The target is a bacterial ABM domain-containing protein: MAILMIHDVSDGRLAEYDRVIKALEAAGQGNPPGRLSHVAARKGDGYLVVDVWESQEAFDRFGQTLVPLLEQAGGRVPTPQIHPVHNVIKGA

The starting binder is a nanobody, numbered sequentially along its chain: QVQLQESGGGLVQAGGSLRLSCVASGRLSAWSRLVWFRQAPGKERKFVAAIKYSRTEYAESVKGRFTISRDNAKNTVHLQMNSLKPEDTAVYYCHSYNLLSDKHYWGKGTQVTVSS

Modelled complex:
Amino acid sequence: MAILMIHDVSDGRLAEYDRVIKALEAAGQGNPPGRLSHVAARKGDGYLVVDVWESQEAFDRFGQTLVPLLEQAGGRVPTPQIHPVHNVIKGA
Amino acid sequence: QVQLQESGGGLVQAGGSLRLSCVASGRLSAWSRLVWFRQAPGKERKFVAAIKYSRTEYAESVKGRFTISRDNAKNTVHLQMNSLKPEDTAVYYCHSYNLLSDKHYWGKGTQVTVSS
Repeated sequence: MAILMIHDVSDGRLAEYDRVIKALEAAGQGNPPGRLSHVAARKGDGYLVVDVWESQEAFDRFGQTLVPLLEQAGGRVPTPQIHPVHNVIKGA
Repeated sequence: QVQLQESGGGLVQAGGSLRLSCVASGRLSAWSRLVWFRQAPGKERKFVAAIKYSRTEYAESVKGRFTISRDNAKNTVHLQMNSLKPEDTAVYYCHSYNLLSDKHYWGKGTQVTVSS
């Protein structure tokens, strides 16, 4: 079952996000298996990440790489919100 | 499914040390909260220590004496118990809560006995 994953990181900065992205790319995980889309946006002084994953298991497996990098970049690990996907409509 | 197995318990004199281990049979999620509880005879099960990512929490009665740690590569959580007291005598249980799946897992427990 596909899932919507949300990281709402009000106490973080985009520079932390950028460091995590660069570290993921360096580890060969810039396009991790099972992630269908990834969007990061500025939200106030923090940032918001919204992913669609093909399954919660795929996201959980990615967590083995992601969690240490989040902690290294920001000193803590934001808890993700997880919701089952009801519908996905792609742009043109 | 995850199964948890505690080890490292035993009989020790007051002031001594023990190191408990809890090994999971399956992959422990990077998003899991791992907890040690203990239960003395005739008493309710009580919180001892927890770890989530790098953050740790301790019951007041064990602060400064016990240290929880986690080895994700080995699917293991540890409890280093120093300066043990007779009041620490209990069955110690390992507990895992996977924040993504909302699933809880318990071990069978390991006996710790501290003699005066």

Nothing here has been measured: all structures and effects on binding are a model's predictions.

## Design 1: N98R

Does N98R hurt or help binding to the target? It is predicted to hurt badly. The binder's N98, in CDR3, only grazes target D60. Arginine could in principle pair with that acid, yet the model cannot place the mutant reliably. The long side chain may not fit, and the starting design remains the current lead.

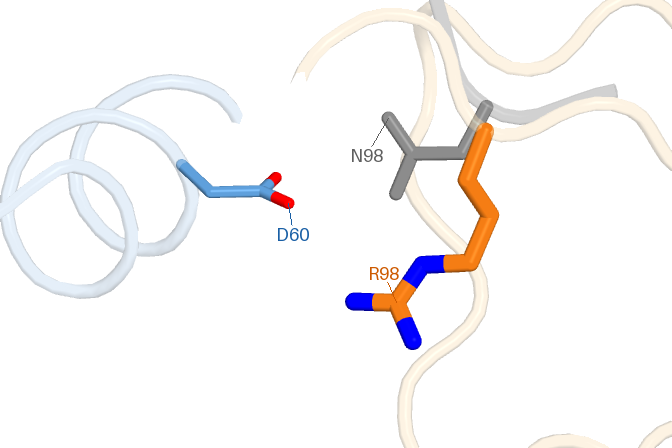
N98R near target D60, laid onto the earlier pose, with the old side chain gray, the new one orange and target residues blue. Here and below, any dashes link polar atoms that lie close in one sampled model; the text counts only contacts that most of the models share.

## Design 2: S54L

What is the expected effect of S54L on binding? It is expected to diminish binding sharply. In CDR2, S54 hydrogen-bonds to target E71 through both its backbone and its hydroxyl. With leucine, no dependable binding arrangement emerges, plausibly because a bulky, greasy group replaces a small polar one beside a charge.

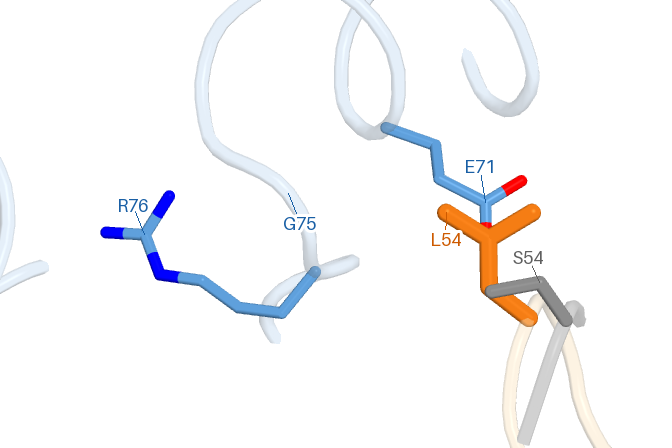
S54L laid onto the earlier pose, with target E71, G75 and R76.

## Design 3: S101D

Would S101D help or hurt the interaction? It would hurt greatly, the model predicts. S101 in CDR3 lies just within reach of target Q56, and the aspartate mutant's position on the target is uncertain. Added negative charge may be unwelcome here, but so faint an original contact explains little.

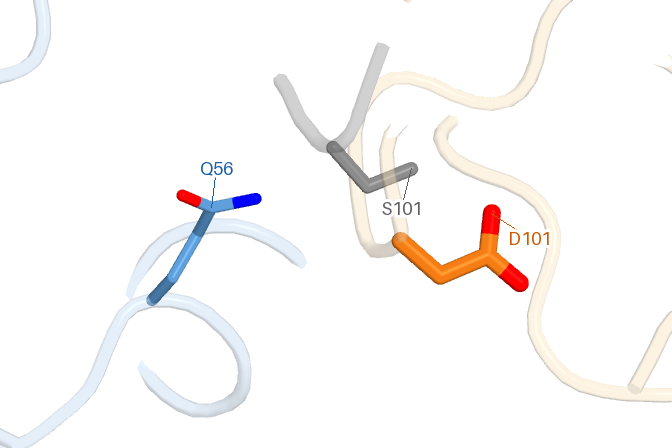
S101D laid onto the earlier pose, with target Q56.

## Design 4: R27Y

How would you describe the impact of R27Y? Positive, most likely. R27 in CDR1 holds a positive charge close to target R61, which is also positive. Tyrosine rests against target D60, R61 and Q64, and hydrogen-bonds to Q64 and to both the backbone and side chain of D60. Trading repulsion for close contact probably accounts for the gain, and this design becomes the current lead.

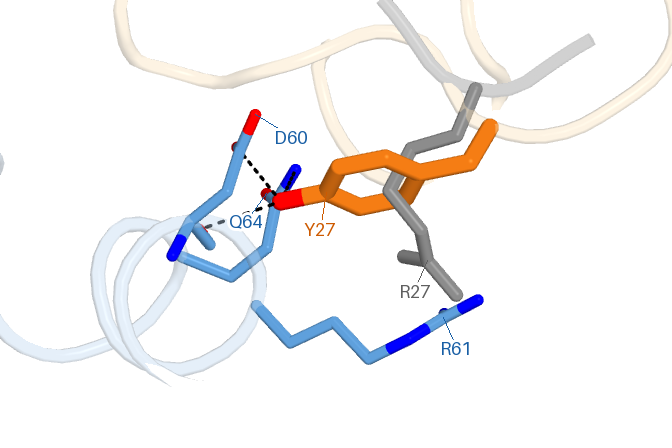
R27Y with target D60, R61 and Q64.

## Design 5: S54N

Does S54N hurt or help the current lead? It hurts severely in the prediction. Serine's hydrogen bonds to target E71 give way to a complex too uncertain to interpret. Asparagine can also donate hydrogen bonds, so polarity alone seems insufficient; serine's small size and short reach may matter too.

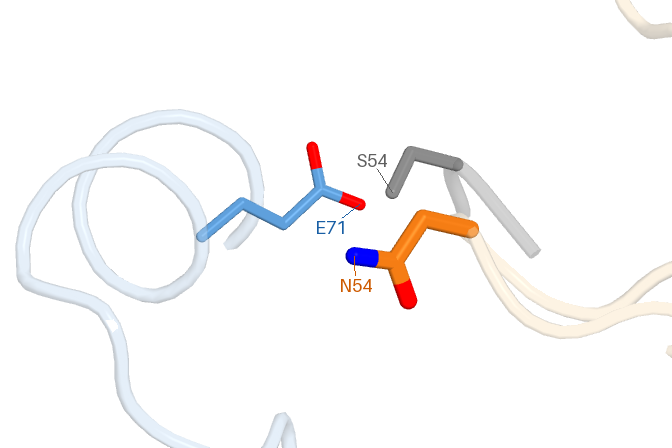
S54N with target E71.

## Design 6: Y53P

What should Y53P do to binding? It is expected to diminish it. Y53 in CDR2 lies against the hydrophobic target residues V67 and V77, and proline still touches both. However, the binder's S54 loses its side-chain hydrogen bond to target E71, and its R55 loses one to the backbone of target G75. Binder W31 also leaves target D60, while binder L100 gains contact with target Q56. Proline's constrained backbone may shift its neighbors out of position.

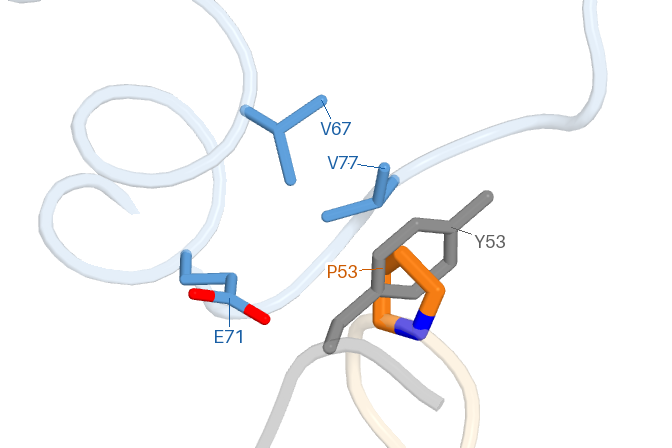
Y53P with target V67, E71 and V77.

## Design 7: Y53M

Would Y53M help or hurt? It is predicted to hurt a great deal. Methionine is hydrophobic enough to suit target V67 and V77, but the model finds no convincing placement for this binder. A flexible chain may be a poor substitute for tyrosine's broad, rigid ring.

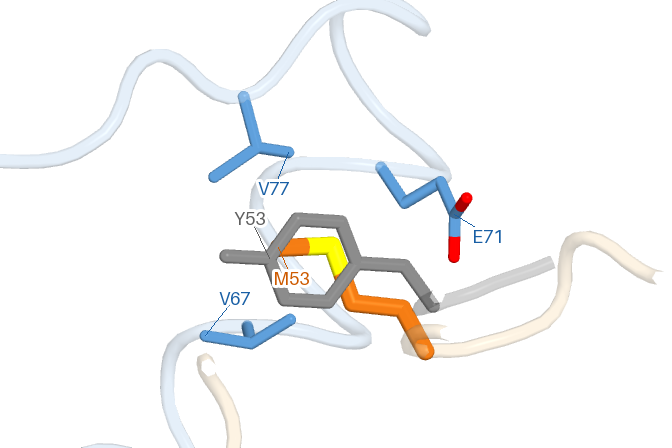
Y53M with target V67, E71 and V77.

## Design 8: S101Y

What impact would you expect from S101Y? A negative one, most likely. Where serine only brushes target Q56, tyrosine hydrogen-bonds to it and presses against both Q56 and I82. Binder W31 also gains contact with target T79 and a hydrogen bond to the backbone of target P78. Yet the binder's Y27 and S29 lose their hydrogen bonds to target D60. The bulky ring may shift the whole nanobody, costing more than it adds.

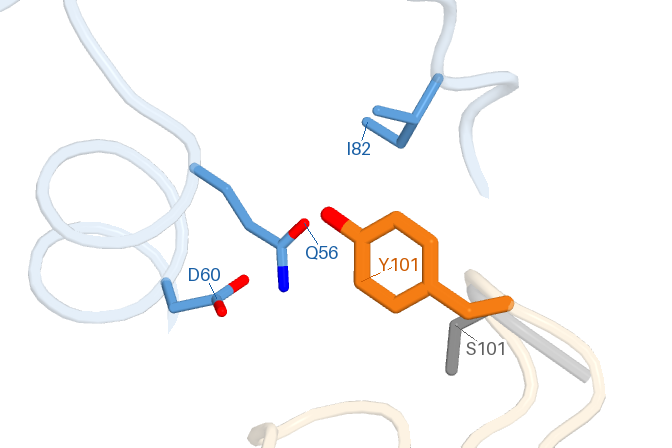
S101Y with target Q56, D60 and I82, the old binder laid onto the new pose.

## Design 9: S54R

Does S54R hurt or help binding? The predicted harm is large. Arginine might form a salt bridge with target E71 in place of serine's hydrogen bonds, but no trustworthy complex appears. A complementary charge apparently cannot make up for the loss of serine's compact fit.

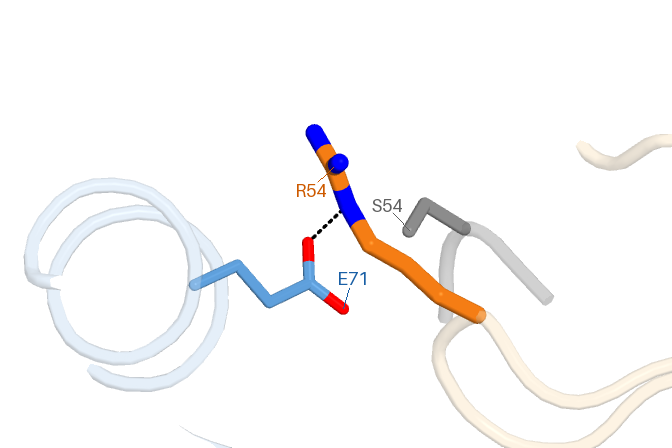
S54R with target E71.

## Design 10: N98E

What is the expected effect of N98E? Binding is expected to fall steeply. In the current lead, N98 hydrogen-bonds to target D60. Glutamate would put one acid beside another, and the model cannot settle on how the mutant binds. Since arginine also fares badly, the position seems to suit a short, neutral side chain better than a longer one of either charge.

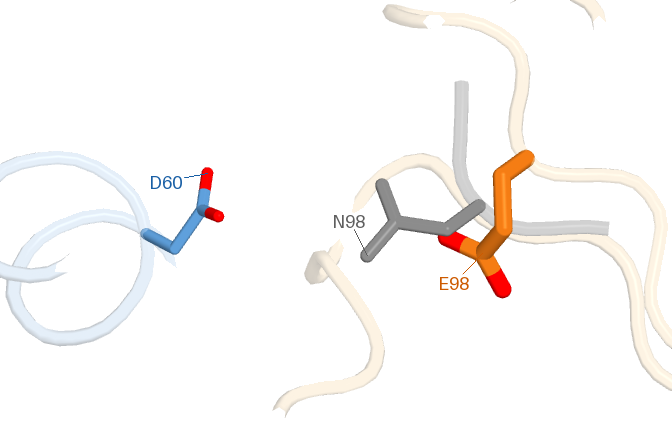
N98E with target D60.

## Design 11: Y27L

Would Y27L help or hurt the interaction? It would help, according to the prediction. Leucine stays against target D60 and R61 but gives up tyrosine's hydrogen bonds and its contact with Q64. Elsewhere, the binder's framework residue N72 gains a hydrogen bond to target Q64, while W31 gains contact with target T79 and a hydrogen bond to the backbone of P78. Binder S29 loses its bond to target D60, W31 leaves D60, and L100 leaves target F59.

Tyrosine's hydrogen bonds therefore look dispensable. A smaller neutral side chain may avoid arginine's repulsion while letting the binder seat itself better. This design is now the current lead.

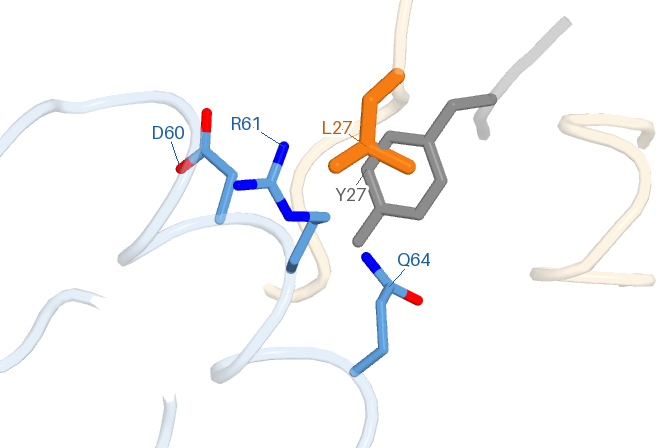
Y27L with target D60, R61 and Q64.

## Design 12: A30G

How would you describe the impact of A30G? Strongly negative, most likely. A30 in CDR1 nestles against G63, Q64 and V67 on a target helix. Glycine loses that packing and instead forms a backbone-to-backbone hydrogen bond with target D60, which binder S29 and N98 now bond to as well. Meanwhile, binder W31 loses its hold on target P78 and T79, and binder N72 its bond to target Q64. Alanine's methyl group seems to keep the loop in register, which the new hydrogen bonds do not make up for.

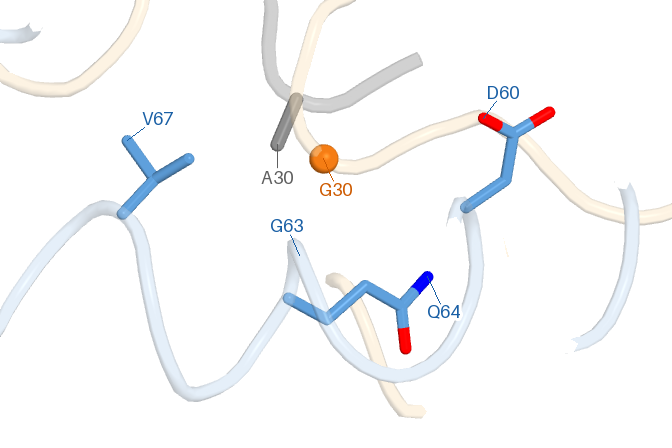
A30G with target D60, G63, Q64 and V67.

## Design 13: L28T

Does L28T hurt or help? It is predicted to hurt considerably. L28 in CDR1 hydrogen-bonds to target Q64 through its backbone. Threonine could offer the same backbone atoms, yet the mutant has no reliable modelled position. Leucine's side chain may support the loop's shape, though the contacts cannot show this.

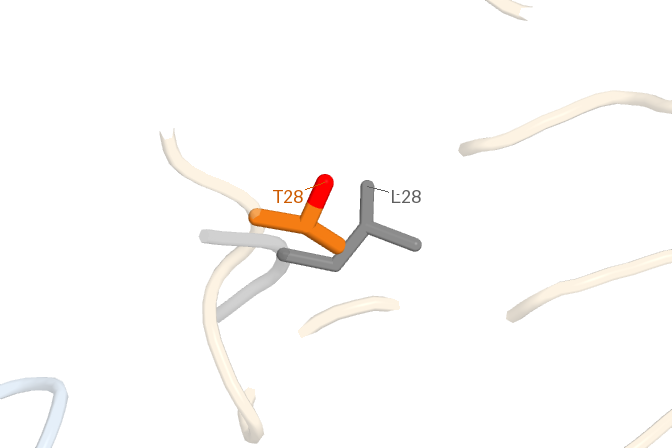
L28T, with no target residue close enough to be drawn.

## Design 14: L28Y

What should L28Y do to binding? It is expected to weaken it greatly. The backbone hydrogen bond to target Q64 fades to a glancing contact. Binder L27 slips off target R61, and binder W31 loses contact with target G63 and its bond to P78, although binder L100 regains target F59. With both a smaller and a larger replacement faring badly, leucine probably helps arrange CDR1.

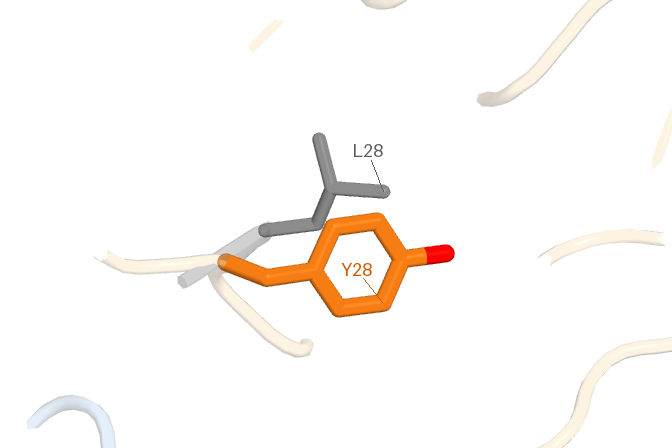
L28Y, with no target residue near enough to show.

## Design 15: Y53M

Would Y53M help or hurt now that position 27 is leucine? It would hurt badly, the model predicts. Methionine does lie against target V67 and V77, as tyrosine does. However, binder A30 loses contact with target G63 and Q64, and binder W31 with G63. The ring may help hold CDR1 against the helix, so merely reaching the same valines is not enough.

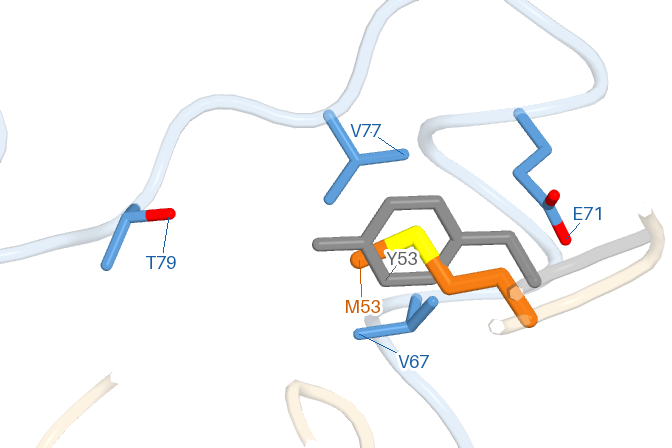
Y53M with target V67, E71, V77 and T79.

## Design 16: Y53G

What impact would you expect from Y53G? A very negative one, most likely. Glycine leaves no side chain to cover target V67 and V77, and the predicted complex becomes unreliable. Lost hydrophobic contact and a looser CDR2 could both contribute.

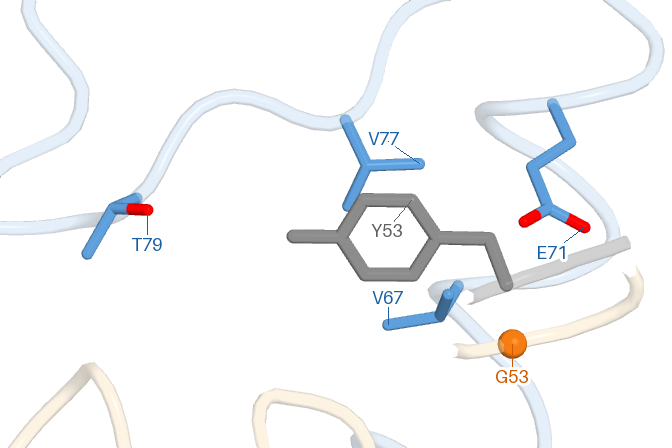
Y53G with target V67, E71, V77 and T79.

## Design 17: L27W

Does L27W hurt or help binding? It is predicted to hurt. Tryptophan keeps leucine's contacts with target D60 and R61 and also reaches Q64, but binder N72 loses its hydrogen bond to that glutamine. The same bond is absent with tyrosine at position 27, suggesting that an aromatic ring competes with N72 for Q64.

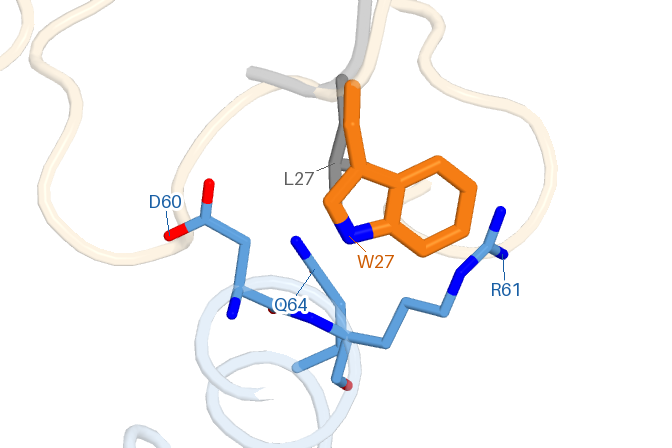
L27W with target D60, R61 and Q64.

## Design 18: A30S

What is the expected effect of A30S? It is expected to diminish binding. Serine keeps alanine's contact with target V67 but not those with G63 and Q64. The binder's L28 and N72 also lose their hydrogen bonds to target Q64. Taken with the glycine result, this suggests a snug site that suits a methyl group, where even an added hydroxyl disturbs the fit.

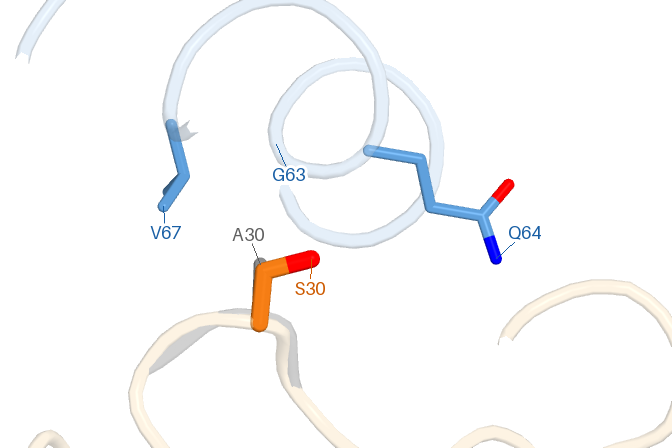
A30S with target G63, Q64 and V67.

## Design 19: S54K

Would S54K help or hurt the interaction? It is predicted to hurt severely. Lysine offers target E71 an opposite charge in exchange for serine's hydrogen bonds, but the model cannot say with confidence where this binder sits. Like leucine, asparagine and arginine, it is larger than serine, which points to size and geometry as the likely constraints.

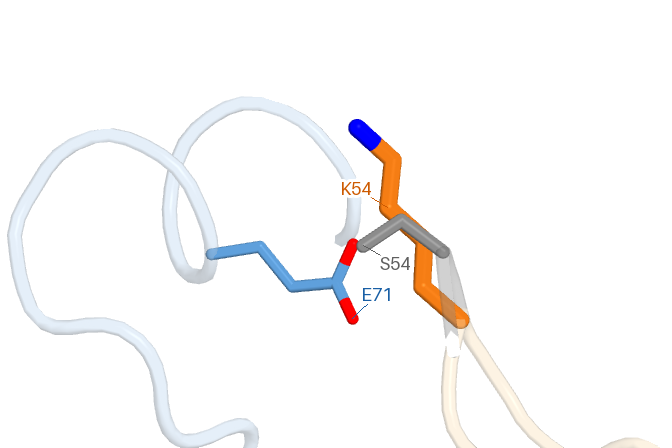
S54K with target E71.

## The final design

The best design overall is design 11, which differs from the start only by R27L, reached by way of tyrosine. It is predicted to bind far better than the starting nanobody, with moderate confidence in the modelled interface.

Its sequence is: QVQLQESGGGLVQAGGSLRLSCVASGLLSAWSRLVWFRQAPGKERKFVAAIKYSRTEYAESVKGRFTISRDNAKNTVHLQMNSLKPEDTAVYYCHSYNLLSDKHYWGKGTQVTVSS

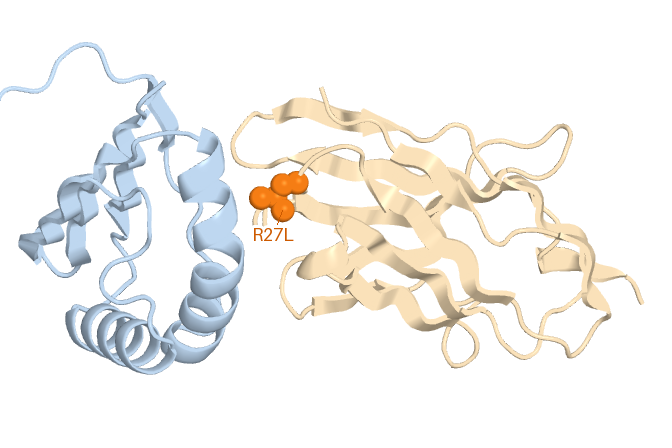
The whole final complex, with the target pale blue, the binder pale orange and the side chain that differs from the start as orange spheres.

## What this target wants from a binder

In CDR1, the predictions favor a neutral, medium-sized hydrophobic residue at position 27, against target D60 and R61. Leucine does best, aromatic rings do less well, and positive charge is best avoided. They also favor keeping L28, whose backbone bonds to target Q64, and A30, whose methyl group fits against the helix. The binder's W31 spans target F59, G63, L66, V67, V77, T79 and P80 and bonds to the backbone of P78. It looks central, though it is never mutated here.

In CDR2, the predictions favor the ring of Y53 over target V67 and V77, and the small hydroxyl-bearing S54 beside target E71. Binder R55 forms a salt bridge with E71 and bonds to the backbone of target G75. Binder N72 bonds to target Q64, and L100 in CDR3 rests on target P80 and I82. These three are also untested, so their importance is inferred from contacts alone.

At CDR3 positions 98 and 101, the small, neutral polar residues asparagine and serine are favored over the charged or bulky replacements tried. Throughout, the predictions argue against adding bulk or charge for the sake of one local contact, and favor side chains that let the surrounding contacts stay in place.